The target was a phage ABA sandwich domain-containing protein from Paenibacillus.

Target sequence: MVKDMTDQQLNRWLAEYMGYTISEYKNKWGWLMCPNGDNVHESLFPLDELWGFVPDYCTDPAASLEVQAAAVAENYEEYVYNLNGVIYKEYECMTFKVISAMLTATPRQRAEAAYMTLSIRE

Starting minibinder sequence: MTPREALREYMRLIKRLGDLLSDIRADKKSFKSPAIMESGKAAEYLEALRELLKRVERAERREQ

This is the structural model for those sequences.
């Protein structure tokens, strides 16, 4: 269940989907690389620390919009369905209350809905 | 405004955000989070969401 994923687990999965990669140096060190191929950071770090540099999709409003956009570009109807289920334990009818809750969804809620939308396509 | 109309408006707005991301990627420009927020079109999107929220809240009050 996506709600049992930590922020770190969810952020890593989404970042890998968005195109973040590792560039290894001497098998123990590396850089986290942006989707465009730029380094996220200048200094080398141990490989097991690199995924800590990904965007915080779960708490950063700006980052959450990026993964929302990716999920919506893939299937906006499915994204909306999944967001409903994230906000409520079960799908709720599209009342004004539900639509208002989607308009004010938190970064974590957006990230969860994006994961549900994007992970099914794989 | 009805809930169906509100939903239709919401889906139209989020699709616009998805189209913005797709346009950025199609132009082979560098894409970094939060590239969408740095564009002027992200500001228009956020204003449109806020406006829709106000309309929904007014409609909900009248329904009661």
């Amino acid at each position: 269940m996506v709600k049992d994923m930590t922020d770190q687990q969810l952020n890593r999965w989404l970042a890998e989907y968005m195109g973040y990669t590792i560039s290894e140096y001497k098998n123990k060190w590396g850089w986290l690389m942006c989707p465009n191929g730029d380094n996220v950071h200048e200094s080398l770090f141990p490989l097991d620390e690199l995924w800590g540099f990904v965007p915080d999709y779960c708490t950063d409003p700006a980052a959450s919009l990026e993964v929302q956009a990716a999920a919506v570009a893939e299937n906006y109807e499915e994204y909306v369905y999944n967001l409903n289920g994230v906000i409520y334990k079960e799908y709720e009818c599209m009342t004004f209350k539900v639509i208002s809750a989607m308009l004010t969804a938190t970064p974590r809620q957006r990230a969860e809905a994006a994961y549900m939308t994007l992970s099914i396509r794989e | 405004m009805t809930p169906r109309e509100a939903l239709r408006e919401y889906m139209r707005l989020i699709k616009r955000l998805g189209d913005l991301l797709s346009d950025i990627r199609a132009d082979k420009k560098s894409f970094k989070s939060p590239a969408i927020m740095e564009s002027g079109k992200a500001a228009e999107y956020l204003e449109a969401l806020r406006e829709l929220l106000k309309r929904v809240e007014r409609a909900e009050r009248r329904e009661q």

Every structure and effect described here came from computational prediction rather than measurement.

The first candidate carried p.Val56Trp in helix 2, which was predicted to destabilize the complex greatly. In the starting template, Val56 rested against target Phe96. With tryptophan, the binder could not be placed reliably, perhaps because the indole ring was too large for the space.

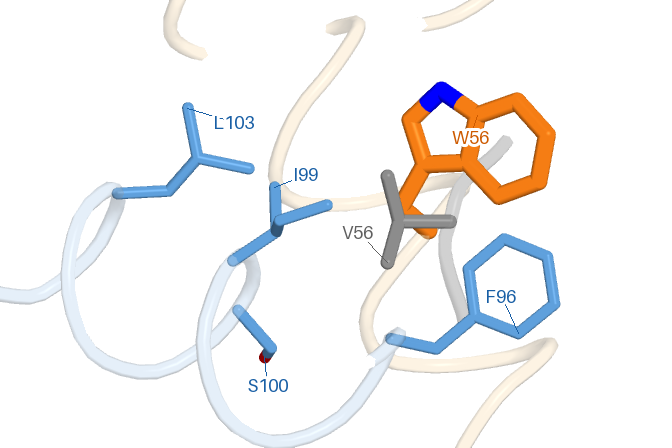
The p.Val56Trp variant laid onto the template's pose, with the old side chain gray, the new one orange, and target Phe96, Ile99, Ser100 and Leu103 blue. These views use one predicted model apiece and draw its polar contacts as dashes; the text counts only contacts that most of the models share.

The affinity of a candidate combining p.Lys32Phe in the loop with p.Leu53Met in helix 2 was estimated to be far below the template's. Lys32 had only grazed target Cys34, Asn36 and Asp38, whereas Leu53 had nestled against target Ser100, Leu103 and Thr104. No dependable arrangement emerged, and neither mutation could be blamed alone.

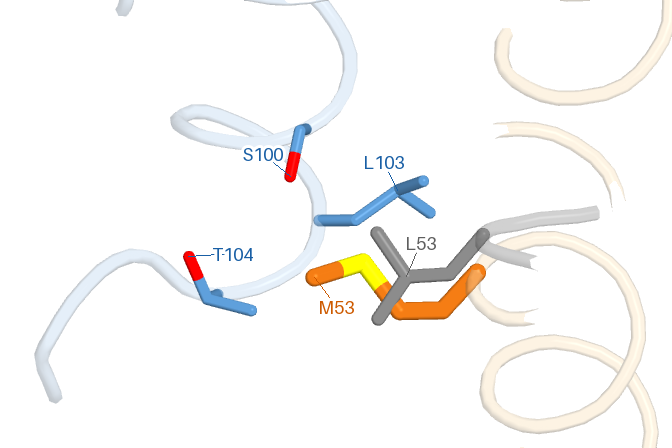
The p.Leu53Met mutation beside target Ser100, Leu103 and Thr104.

The loop mutations p.Ile36Arg and p.Met37Ser together sharply reduced predicted affinity. Ile36 had touched target Glu66 and hydrogen-bonded to it through the backbone, while Met37 lay against target Ala62. Neither polar replacement kept a steady contact, and binder Leu17 and Leu21 also lost packing, suggesting that the loop helped to seat helix 1.

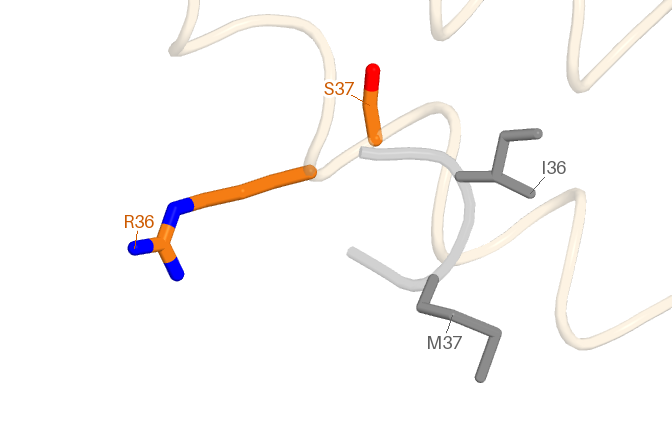
The p.Ile36Arg and p.Met37Ser mutations, with the template laid onto the new pose.

With p.Ile14Phe in helix 1 and p.Glu63Gly in helix 2, the binder was expected to bind much less strongly. Ile14 had contacted target Val72, and Glu63 target Phe96, but the candidate's placement was uncertain. Crowding by the new ring or loosening of the helix by glycine could have been responsible.

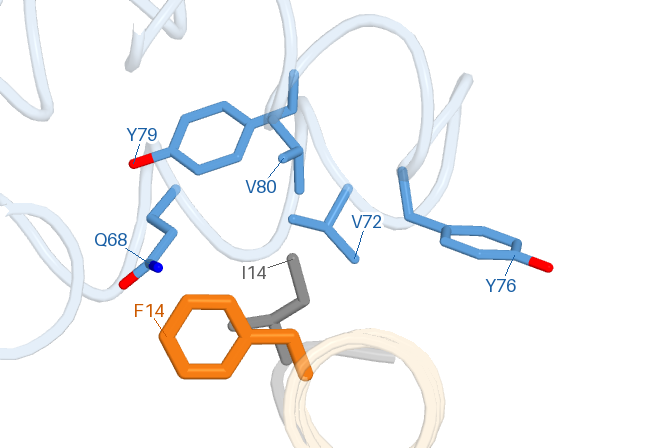
The p.Ile14Phe mutation laid onto the template's pose, near target Gln68, Val72, Tyr76, Tyr79 and Val80.

Pairing p.Met37Glu with p.Leu53Val strongly destabilized the modelled complex. Glu37 still reached target Ala62, but the shorter Val53 retained only target Leu103. Binder Arg25 gained a salt bridge to target Glu66, which apparently did not offset losses that included the backbone hydrogen bond from binder Ile36.

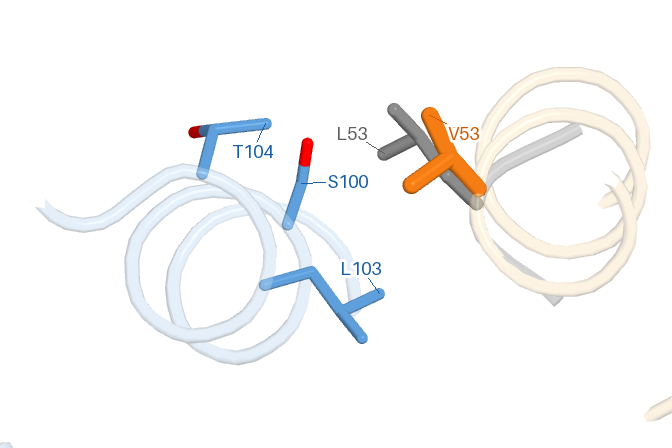
The p.Leu53Val mutation beside target Ser100, Leu103 and Thr104.

The p.Ile14Val candidate's affinity was estimated to be lower than the template's. The smaller side chain met target Gln68 instead of Val72, and binder Ala35 lost its backbone hydrogen bond to target Glu66. Removing one carbon in helix 1 thus seemed to disturb the loop as well.

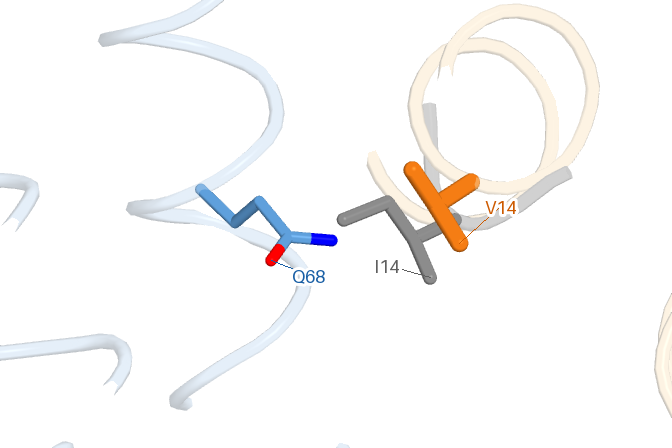
The p.Ile14Val mutation near target Gln68, with the template laid onto the new pose.

The p.Leu53Ile mutation greatly reduced computed affinity. Like valine, isoleucine kept target Leu103 but lost Ser100 and Thr104. Because leucine and isoleucine are isomers, shape probably mattered here: a side chain branching next to the backbone covered this patch less fully.

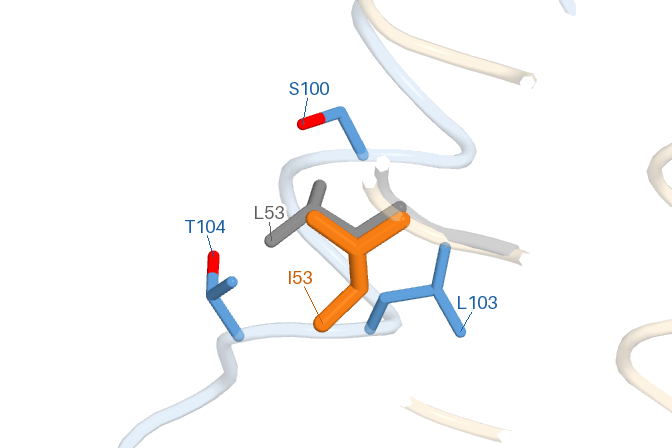
The p.Leu53Ile mutation beside target Ser100, Leu103 and Thr104.

Given p.Glu60Met and p.Glu63Leu near the end of helix 2, the binder was predicted to bind far more weakly. Both glutamates had leaned on target Phe96. Hydrophobic replacements might seem suited to an aromatic neighbour, but they yielded no trustworthy structure from which to explain the loss.

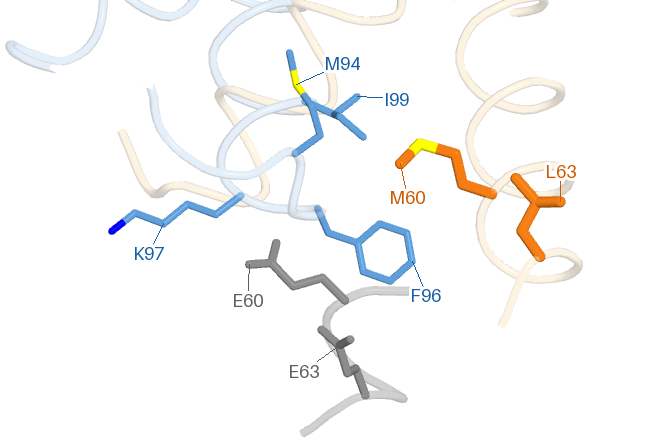
The p.Glu60Met and p.Glu63Leu mutations laid onto the template's pose, near target Met94, Phe96, Lys97 and Ile99.

In helix 2, p.Leu52Met left the predicted stability of the complex essentially unchanged. Methionine, also hydrophobic, preserved the contact with target Leu103. Binder Met37 gained contacts while binder Leu21 parted from target Ala70, and the mutation was not retained.

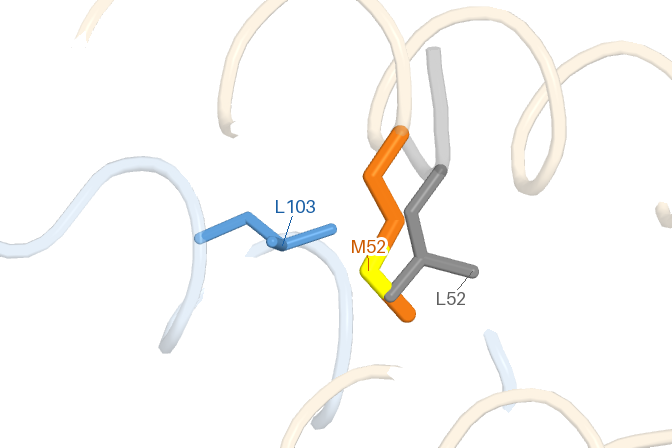
The p.Leu52Met mutation beside target Leu103.

For the candidate bearing p.Met11Leu and p.Ile14Ser in helix 1, estimated affinity was higher than the template's. Leu11 kept target Tyr76 and exchanged Glu77 for Val80, a more natural partner for a nonpolar side chain. Position 14 traded packing against target Val72 for a hydrogen bond to target Gln68. The binder shifted, so that its Tyr10 also bonded to Gln68 and its Leu7 reached Val80. Better matching of polar and nonpolar groups plausibly explained the gain, although neither mutation was tested alone. This candidate became the template.

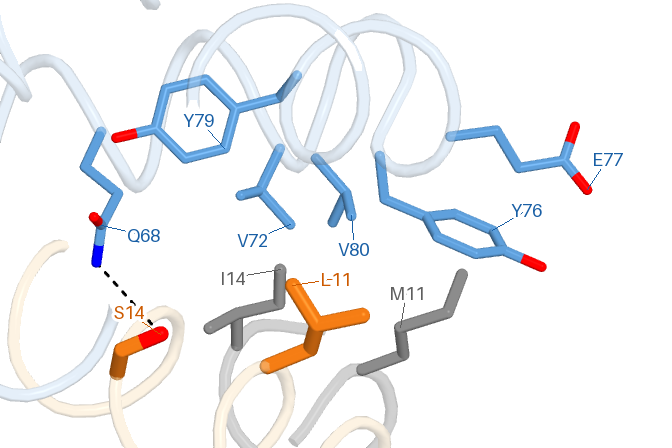
The p.Met11Leu and p.Ile14Ser mutations among target Gln68, Val72, Tyr76, Glu77, Tyr79 and Val80.

The p.Val56Asp mutation severely reduced predicted affinity. Val56 had by now been sitting against target Phe96, Ile99 and Ser100, and aspartate left the binding mode unresolved. Burying a charge there was probably costly. Together with the tryptophan result, this suggested a need for a compact, nonpolar residue.

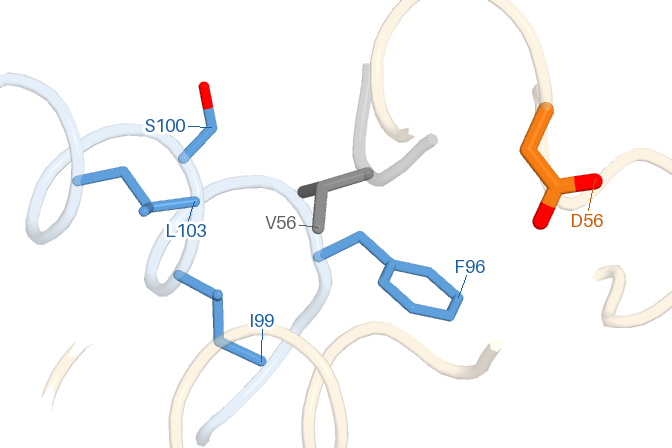
The p.Val56Asp variant laid onto the template's pose, near target Phe96, Ile99, Ser100 and Leu103.

With p.Arg25Tyr in helix 1, the binder was expected to hold the target much less tightly. Arg25 had contacted target Pro55 and formed a salt bridge with target Glu66. Tyrosine touched target Pro35 and hydrogen-bonded to Glu66, but a neutral hydroxyl was apparently a poor substitute for the charge pair.

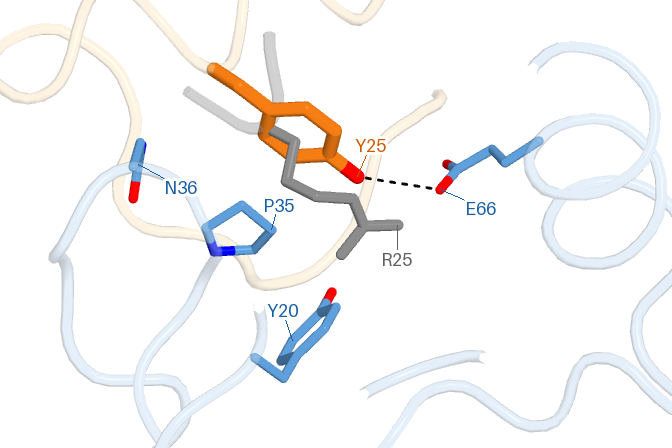
The p.Arg25Tyr mutation near target Tyr20, Pro35, Asn36 and Glu66, with the template laid onto the new pose.

Early in helix 1, p.Leu7Gly markedly destabilized the computed complex. Leucine had spanned target Val80 and Met94, whereas glycine scarcely reached target Met94 and Ile99. The bond between binder Ser14 and target Gln68 also disappeared, consistent with the loss of a hydrophobic anchor that steadied the helix.

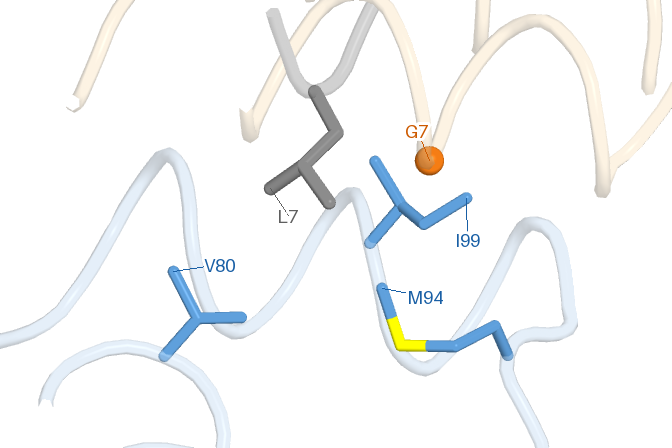
The p.Leu7Gly mutation beside target Val80, Met94 and Ile99.

The affinity of the candidate with p.Leu7Arg and p.Tyr10Phe was estimated to be far lower than the template's. Arginine brought charge to the position facing target Val80 and Met94, while phenylalanine lacked the hydroxyl for bonding to target Gln68. Either could have mattered, and no reliable structure was available to separate them.

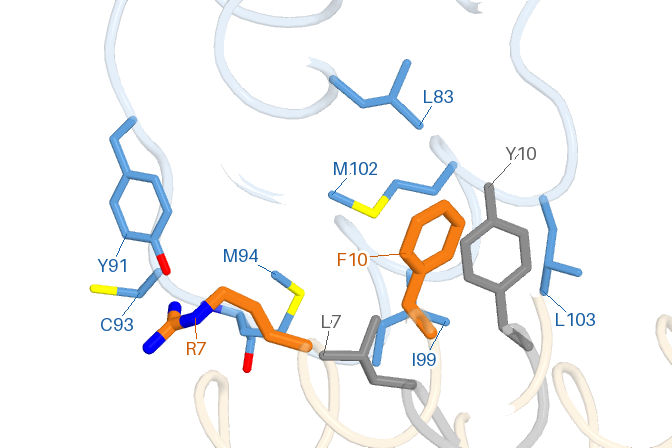
The p.Leu7Arg and p.Tyr10Phe mutations laid onto the template's pose, near target Leu83, Tyr91, Cys93, Met94, Ile99, Met102 and Leu103.

The p.Glu63Met mutation was roughly neutral for predicted affinity and was not carried forward. Methionine lay against target Phe96 just as glutamate had, suggesting that this contact did not depend on charge.

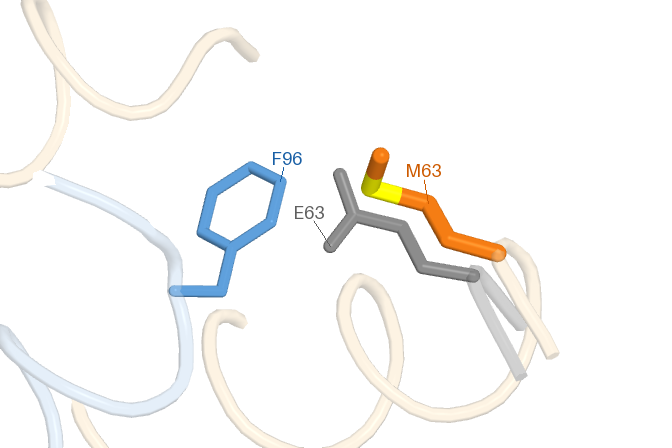
The p.Glu63Met mutation beside target Phe96.

With p.Leu20Ala in helix 1, the binder was predicted to bind more strongly, and the mutation was kept. Neither residue made steady contact with the target, although binder Met37 gained packing against target Ala62. The smaller side chain may have let the loop settle differently, but the contacts did not establish a cause.

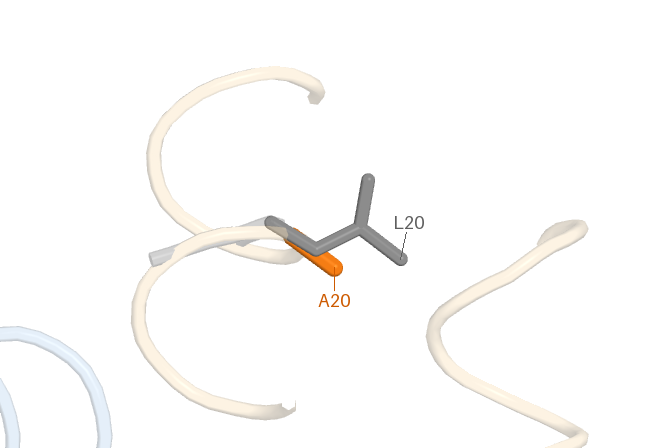
The p.Leu20Ala mutation in the binder.

This candidate, carrying p.Met11Leu, p.Ile14Ser and p.Leu20Ala, was the best overall, with a confidently predicted interface that ranked above the starting one.

Final sequence: MTPREALREYLRLSKRLGDALSDIRADKKSFKSPAIMESGKAAEYLEALRELLKRVERAERREQ

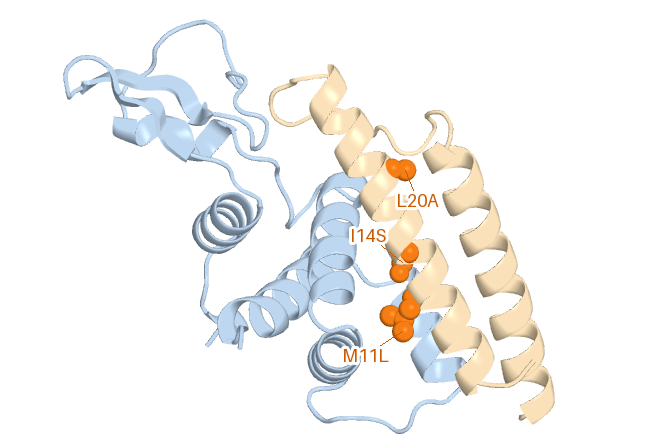
The whole final complex, with the target pale blue, the binder pale orange, and side chains that differ from the start as orange spheres.

The predictions favored a largely hydrophobic binder face with selected polar contacts. On helix 1, this meant leucines at positions 7 and 11 against target Val80 and its surroundings, Tyr10 bonded to target Gln68, Leu17 and Leu21 against target Leu65, and a positive Arg25 paired with target Asp60 and Glu66. Alanine was preferred to leucine at position 20. Ser14 was favored alongside Leu11, though its hydrogen bond was not among the final contacts. In the final loop, Lys29 paired with target Asp38, Phe31 met target Val40, and Met37 covered target Pro61, Ala62 and Leu65.

On helix 2, the predictions favored leucine at position 53 against target Ser100, Leu103 and Thr104, and a compact valine at 56 against target Phe96 and Ile99, while positions 52 and 63 tolerated methionine. They argued against bulk or charge at binder position 56, beta branching at 53, glycine at 7, loss of the positive charge at 25, and polar replacements at 36 and 37 together.